# Editing a minibinder against an archaeal flavodoxin-like domain-containing protein

The target is a flavodoxin-like domain-containing protein from Archaea.

Target sequence: MIIELYHASRFGNGQRVAEEFKKVMEKRGHVVNLHHIKNSRPKSIAPADLYVFGSPTRIGRPIGSMRRFLKKIDLPEGTRYAVFATHGEAVPDKKTGKRPTEEEMARWRRTIPEIDAILKGKGMVKVAAMMFFVSGVNLRGTLVEGWERRVEDFASLIAQSSSQ

Starting minibinder: SSEYDAMNRSEKFDYLEEAATILLRKGLGTPAEMAELIDLHDQAPIVNLDGSLSQAEKDRRAGVIYAKMIATIDEIIRRAQ

Predicted complex (target, then binder):
Amino acid sequence: MIIELYHASRFGNGQRVAEEFKKVMEKRGHVVNLHHIKNSRPKSIAPADLYVFGSPTRIGRPIGSMRRFLKKIDLPEGTRYAVFATHGEAVPDKKTGKRPTEEEMARWRRTIPEIDAILKGKGMVKVAAMMFFVSGVNLRGTLVEGWERRVEDFASLIAQSSSQ
Amino acid sequence: SSEYDAMNRSEKFDYLEEAATILLRKGLGTPAEMAELIDLHDQAPIVNLDGSLSQAEKDRRAGVIYAKMIATIDEIIRRAQ
């Protein structure tokens, strides 16, 4: 497969995920081309067998530059995509020590669902998704341990979809 | 606050991102209020990337955006007390 990956990394974590994804997929016999959306034109996207979009989360949503980029892309109906997000990890409340419930986390974790809404609205077909957690305020920390294994798992989800 | 007023444009952006994220995690604010905060905050990078604007004009336009965010954040907090 020829894979075109577009990301909007702010602090390098999304770029690190993208670089590991490229490494993993190339070992599996694919070609992966990495792009930062700041250097890309949404109307001039290269043809590919699969598109991968990666966004940091900001206030629970994909960052605005990624939302605007995705709204402007023009790809054929039925085009296949995968998506990943970088997101703050769930931490206990500082005063109570309580961890957030699954329902509370679902309200915060809107990056992938909102990207899906845009791309499915254009007739694209989702093949995989993965969240990657980042420590620190506003995603300024580092990727949470185990993230390389999650990249392997993401690649495997894509491969399973491609066998169909 | 006087600490906020001393921040530069970039520091204010980060402060307001964190403040809005805390409100979101606490389940504070109506859906309309949270959507407003997100949309306002997203407008500031557009201003910052506008090559036709001086730094002073960027500061002025971002200041208008941030003032609207602060008004909404303060109302959400006041109502929750």

All structures and binding effects described here are computed, and none has been measured.

## Round 1: F13I

F13I vs. the starting design, our first incumbent: a large advantage to the incumbent in predicted binding. Phe13, on the binder's helix 2, rests against target Arg58. The isoleucine variant cannot be placed reliably, so its contacts are unknown. A flat ring plausibly suits the arginine better than a short, branched side chain does.

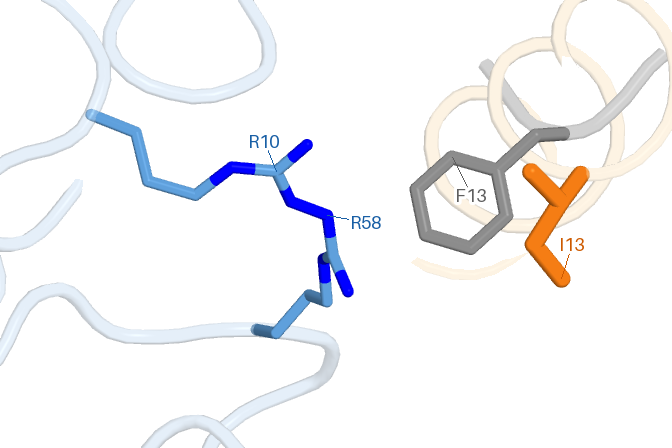
F13I, with the old side chain in gray, the new one in orange, and target Arg10 and Arg58 in blue. Dashes in these pictures mark polar contacts in a single prediction; the discussion ignores those that don't recur across predictions.

## Round 2: I38Q

The I38Q variant's affinity for the target is estimated to be higher than the incumbent's. Ile38, on binder helix 3, lies against target Ile59 and Arg61. Glutamine keeps those contacts and adds a hydrogen bond to Arg61, suggesting that an amide suits this partly polar spot. I38Q is carried forward.

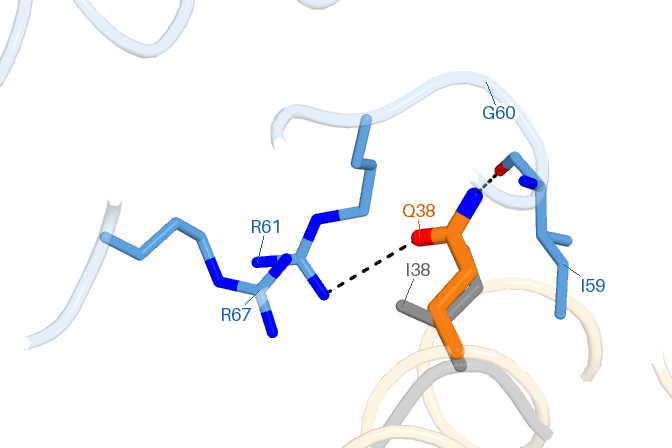
I38Q beside target Ile59, Gly60, Arg61 and Arg67.

## Round 3: P45E

For the P45E variant, we'd expect stronger binding than the incumbent's. Pro45, on binder helix 3, only grazes target Arg58. Glutamate reaches target Ile63 and Ser65, hydrogen-bonds to the serine's backbone and side chain, and forms a salt bridge with target Arg68.

Elsewhere, binder Arg25 gains packing and a backbone hydrogen bond at target Gly88, while the hydrogen bonds from binder Gln38 to target Arg61 and from binder Asp42 to target Gly64 disappear. The new polar network apparently outweighs these losses, and P45E joins I38Q in the incumbent.

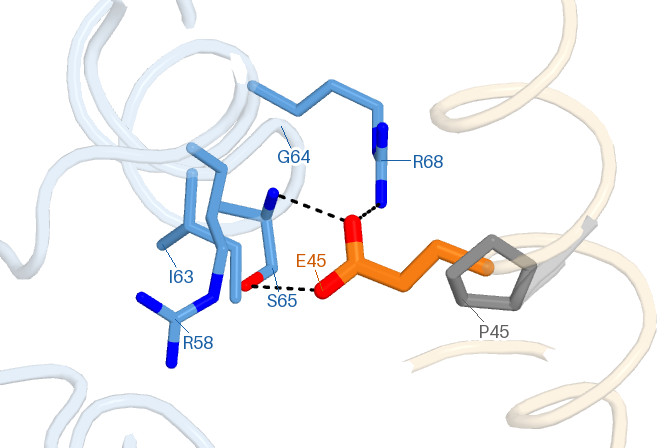
P45E among target Arg58, Ile63, Ser65 and Arg68.

## Round 4: L24Q

L24Q vs. the incumbent: predicted binding heavily favors the incumbent. Leu24, on binder helix 2, nestles against target Ile59 and Trp108, whereas glutamine merely brushes them and Gly60. The binder shifts, and its losses include the salt bridge from its Asp14 to target Arg140. A polar amide seems a poor substitute on this hydrophobic patch.

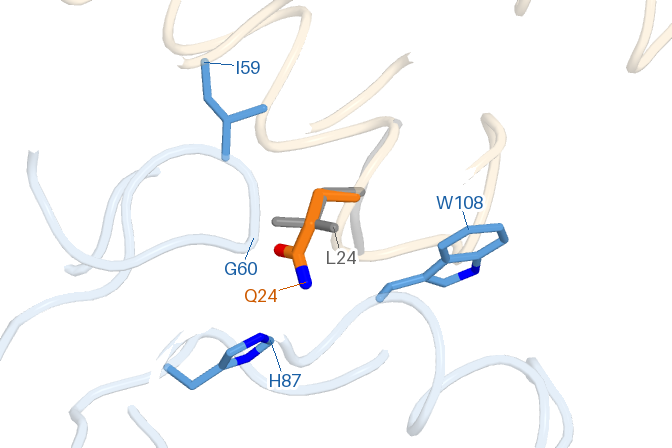
L24Q near target Ile59, Gly60 and Trp108, with the old binder laid onto the new pose.

## Round 5: L24D

The L24D variant's affinity is estimated to be far lower than the incumbent's. No trustworthy model of the complex emerges to show what replaces the leucine's contacts with target Ile59 and Trp108. Aspartate is short and charged, so it would probably pay to shed water while offering little nonpolar surface in return.

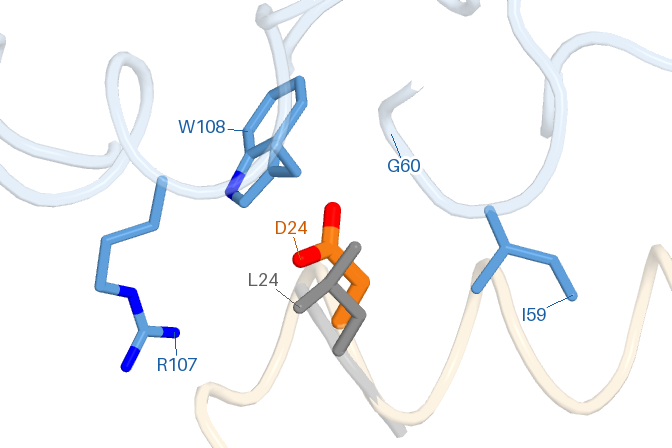
L24D near target Ile59 and Trp108, with the variant laid onto the earlier design's pose.

## Round 6: D14Y/E17M

For D14Y/E17M, we'd expect weaker binding than the incumbent's. On binder helix 2, Asp14 forms salt bridges with target Arg10 and Arg140 and touches Phe11; tyrosine keeps only the Phe11 contact. Binder Glu17 leans on target Arg58 and hydrogen-bonds to the Ile59 backbone; methionine touches Arg58 and Asn138 but lacks that bond.

Binder Glu45 picks up a salt bridge with target Arg10. Even so, removing acids from an arginine-rich surface is a likely cost, though neither edit can be blamed alone.

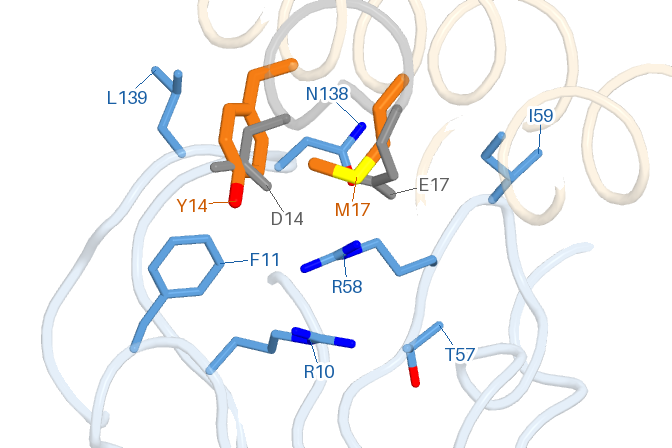
D14Y/E17M with target Arg10, Phe11, Arg58, Ile59 and Asn138.

## Round 7: L24F/E75A

L24F/E75A vs. the incumbent: the predicted advantage goes to the incumbent. Phenylalanine retains the leucine's contacts with target Ile59 and Trp108 and adds Gly60 and Arg110, but binder Arg25 loses its hydrogen bonds to the backbone of target Gly88 and Glu89. The larger ring may disturb its neighbor. Position 75, on binder helix 4, makes no lasting target contact as either residue, although an indirect effect remains possible.

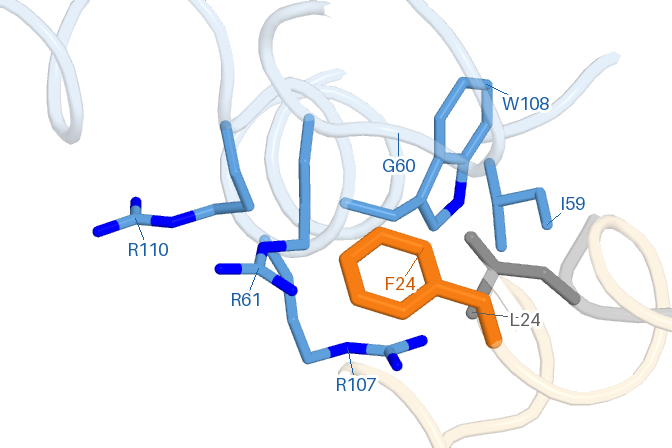
L24F among target Ile59, Gly60, Trp108 and Arg110.

## Round 8: I22R

The I22R variant's estimated affinity is close to the incumbent's. Ile22, on binder helix 2, only skims target Val137, and arginine finds no stable partner. Little changes at the interface, and the incumbent keeps its isoleucine.

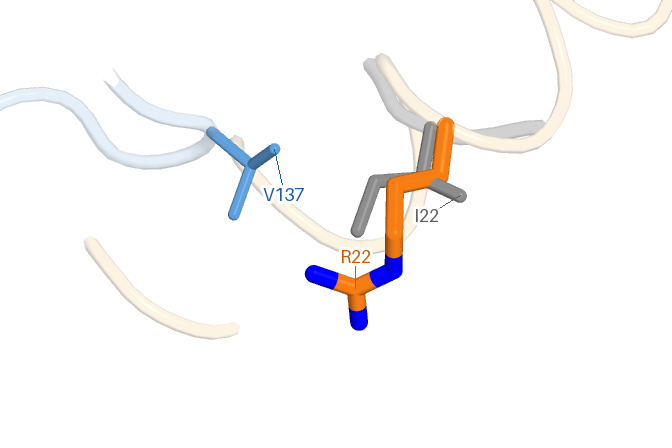
I22R with target Val137.

## Round 9: L24H

With L24H, we'd expect binding to be weaker than the incumbent's. Histidine meets target Ile59 and Trp108 as leucine does, adds Gly60, and hydrogen-bonds to the Trp108 backbone. Meanwhile, binder Arg25 loses its hold on target Gly88. As with phenylalanine, a ring here makes contacts but seems to fit its surroundings less well than leucine.

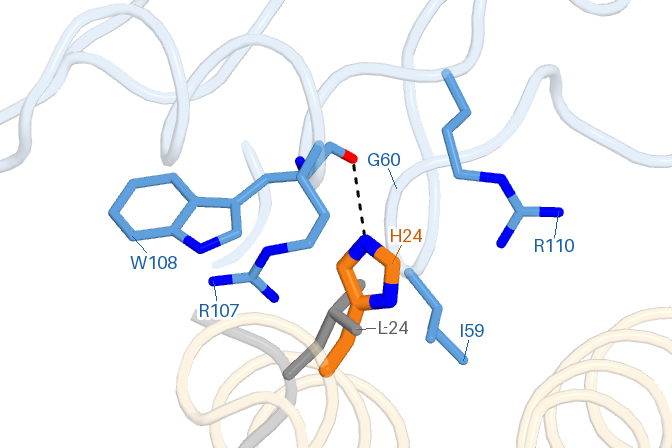
L24H beside target Ile59, Gly60 and Trp108.

## Round 10: E17L/A20P

E17L/A20P vs. the incumbent: a wide predicted margin for the incumbent. Binder Leu17 touches target Arg58 and Asn138 but lacks the glutamate's hydrogen bond to the Ile59 backbone. Binder Pro20 sits against target Ile59, as alanine does.

The binder's His41 and Asp42 gain polar contacts with target Arg58, while its Arg25 releases target Gly88 and Glu89. Proline lacks the backbone NH that a helix relies on and may distort helix 2, but the paired edits leave its share uncertain.

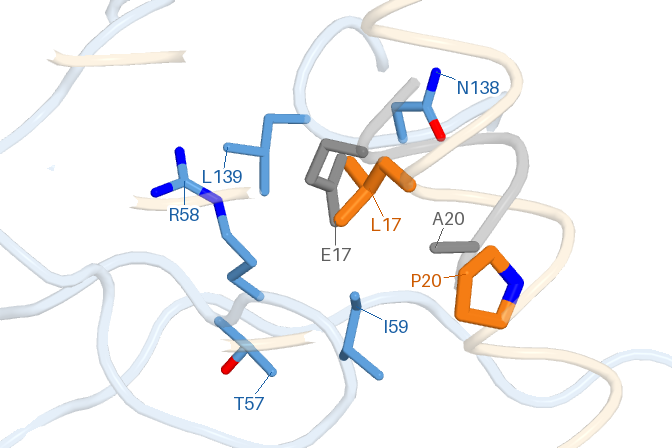
E17L/A20P with target Arg58, Ile59 and Asn138.

## Round 11: L49T

The affinity of the L49T variant is estimated to fall below the incumbent's. Leu49, on binder helix 3, makes glancing contact with target Ser65. Threonine has no persistent contact, and binder Arg25 no longer lies against target Gly88. These small changes explain little; threonine's lower preference for helices may contribute.

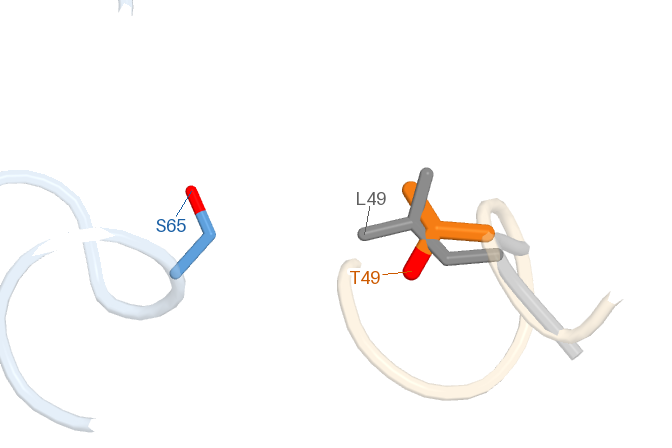
L49T with target Ser65.

## Round 12: E3F/R25M

For E3F/R25M, we'd expect binding on par with the incumbent's. Position 3, on binder helix 1, has no regular contact with the target before or after. Arg25, on binder helix 2, hydrogen-bonds to the backbone of target Gly88 and Glu89 and lies against Gly88 and Trp108.

Methionine keeps only the Trp108 contact, while binder Glu17 gains packing against target Ile59. The hydrogen bonds may therefore be dispensable when a long side chain still covers the tryptophan. Neither edit is carried forward.

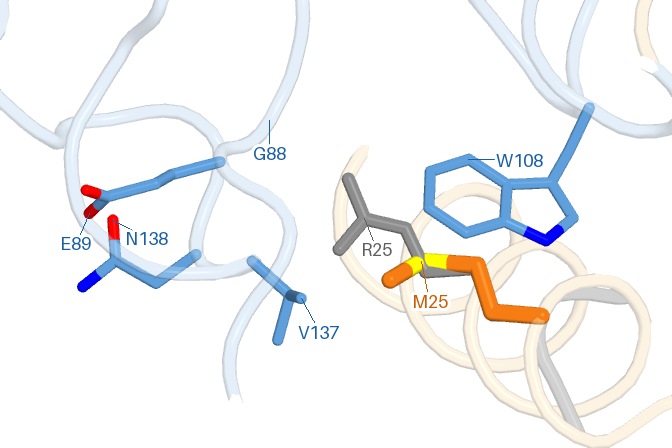
R25M near target Gly88, Glu89 and Trp108.

## Round 13: R25S

R25S vs. the incumbent: the incumbent is far ahead in predicted binding. Serine gives up all of the arginine's contacts, including target Trp108. Binder Glu17 and Ile46 also lose their packing against target Arg58 and Arg68, respectively, and new polar contacts from binder Asp42 and Glu45 do not appear to compensate. Set beside the methionine variant, this suggests that reaching Trp108 is an important job of position 25.

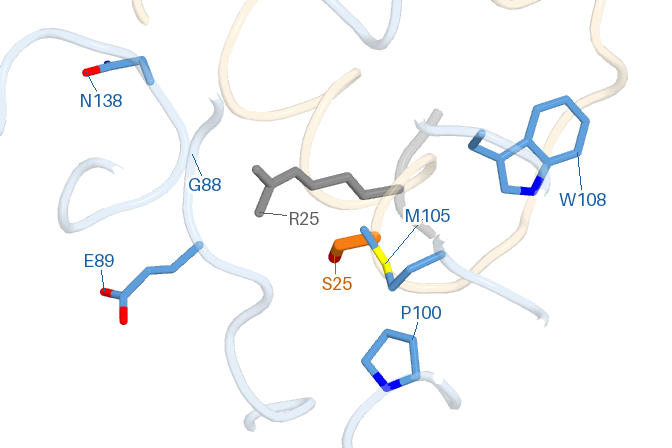
R25S with target Gly88, Glu89 and Trp108.

## Round 14: I22A

The I22A variant's affinity is estimated to be much lower than the incumbent's. Alanine loses the faint contact with target Val137, and binder Arg25 and Ile46 stop packing against target Gly88 and Arg68, respectively. The Val137 contact cannot explain the drop, since arginine loses it too and ties. Perhaps a large side chain at position 22 supports the binder's own structure.

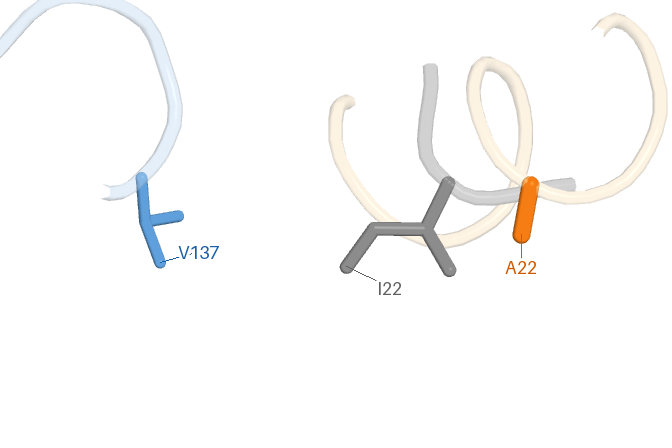
I22A with target Val137.

## Round 15: E17A/H41D

For E17A/H41D, we'd expect binding to be stronger than the incumbent's. Binder Ala17 trades the glutamate's contact with target Arg58 and its hydrogen bond to Ile59 for simple packing against Ile59. On binder helix 3, Asp41 keeps the histidine's contact with target Ile59 and adds a salt bridge to Arg58.

Target Arg58 also gains a hydrogen bond to the backbone of binder Phe13 and a salt bridge with binder Asp14, while target Arg140 switches from binder Asp14 to Glu18. Moving the acid from position 17 to 41 may give Arg58 room to settle among these partners. The credit belongs to the pair, and both edits enter the incumbent.

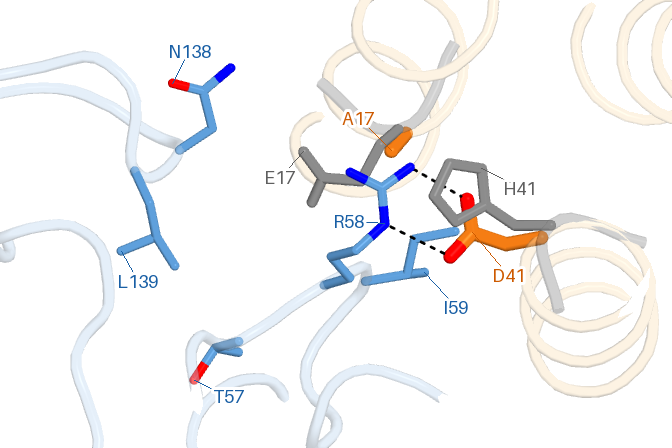
E17A/H41D around target Arg58, Ile59 and Asn138.

## Round 16: D14W

D14W vs. the incumbent: advantage to the incumbent in modelled binding. Binder Asp14 now forms salt bridges with target Arg10 and Arg58 and touches Phe11. Tryptophan lies against Arg10 and Phe11 but offers no charge, and binder Ser10 and Phe13 lose their contacts with target Arg10. This single edit supports the inference from round 6 that an acid suits position 14 better than an aromatic ring.

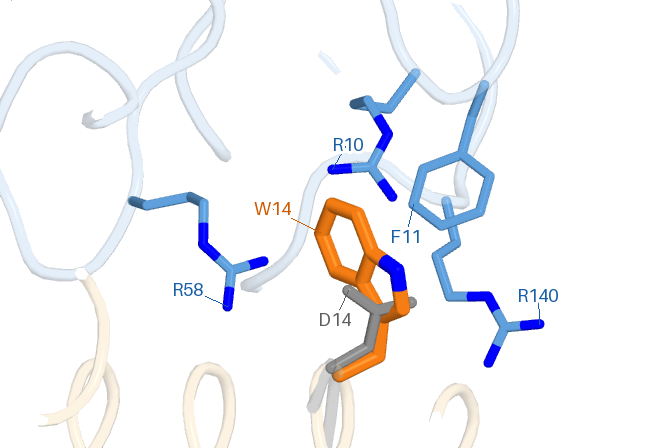
D14W among target Arg10, Phe11, Arg58 and Arg140.

## Round 17: F13E/G27F

The F13E/G27F variant's estimated affinity is far below the incumbent's. Binder Phe13 rests against target Arg10 and Arg58, yet glutamate holds neither, despite its complementary charge. In a binder loop, Gly27 scarcely reaches target Arg107, whereas phenylalanine meets Pro100, Glu104, Met105 and Trp108.

The binder repositions, and its Asp14 leaves target Arg10 and Phe11 and gains Arg140. Losing the ring at position 13 is a plausible cause, given round 1, but the new bulk at position 27 could also drive the shift.

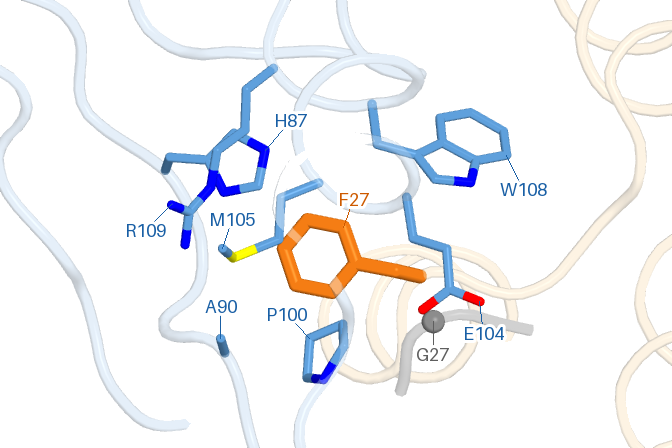
G27F near target Pro100, Glu104, Met105 and Trp108, with the old binder laid onto the new pose.

## Round 18: A17R/R25L

With A17R/R25L, we'd expect weaker binding than the incumbent's. Binder Arg17 keeps the alanine's contact with target Ile59 and adds Arg58 and Asn138, but brings a positive charge close to Arg58. Binder Leu25 still covers target Trp108 and gains Pro100, Glu104 and Arg107, while giving up the bonds to Gly88 and Glu89.

Binder Phe13 also loses its contact with target Arg10 and its backbone bond to Arg58. Charge repulsion is a reasonable suspect, although the leucine's effect cannot be separated from it. The incumbent stays.

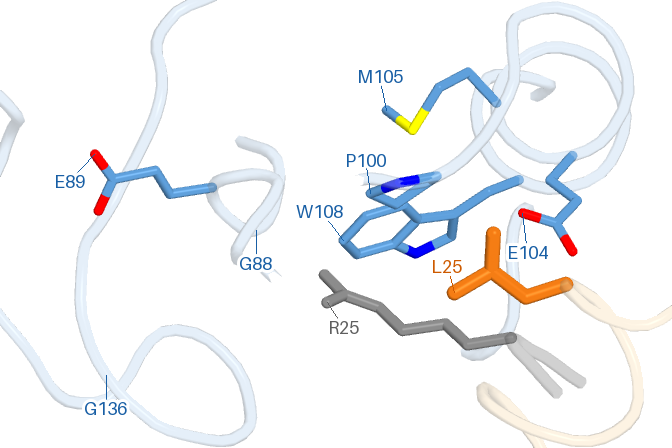
R25L with target Gly88, Glu89, Pro100, Glu104 and Trp108.

## The resulting design

The best design in the series carries E17A/I38Q/H41D/P45E and is predicted to bind far more strongly than the start, with a confidently modelled interface.

Final sequence: SSEYDAMNRSEKFDYLAEAATILLRKGLGTPAEMAELQDLDDQAEIVNLDGSLSQAEKDRRAGVIYAKMIATIDEIIRRAQ

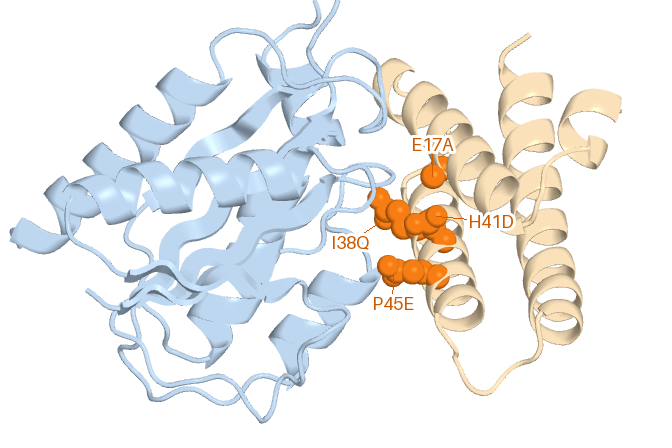
The whole final complex, with the target in pale blue, the binder in pale orange, and side chains that differ from the start as orange spheres.

## What this target wants from a binder

The predictions favor well-placed acids on binder helices 2 and 3, facing the target's arginines. Binder Asp14 pairs with target Arg10 and Arg58, and in the same way Glu18 pairs with Arg140, Asp41 with Arg58, Asp42 with Arg67, and Glu45 with Arg68. Binder Glu45 also hydrogen-bonds to target Ser65. At binder position 38, glutamine is preferred to isoleucine; in the final model it lies against target Ile59 and Arg61 and, like binder Thr21, bonds to the Ile59 backbone.

They also favor close-fitting nonpolar contacts. Binder Leu24 spans target Ile59 and Trp108 and outranks every replacement tried. Binder Ala17 and Ala20 sit against target Ile59, with Ala17 supported only in combination with Asp41. Binder position 13 appears to need its aromatic ring against target Arg10 and Arg58, and position 25 a side chain long enough to reach target Trp108, such as arginine or methionine.

In the binder, the predictions argue against polar or aromatic residues at position 24, aromatics at 14, and very short side chains at 22 or 25. Proline at 20 and a positive charge at 17 look risky, though each appears only alongside another edit. Even lightly contacting residues deserve care, since both I22A and L49T lower predicted binding.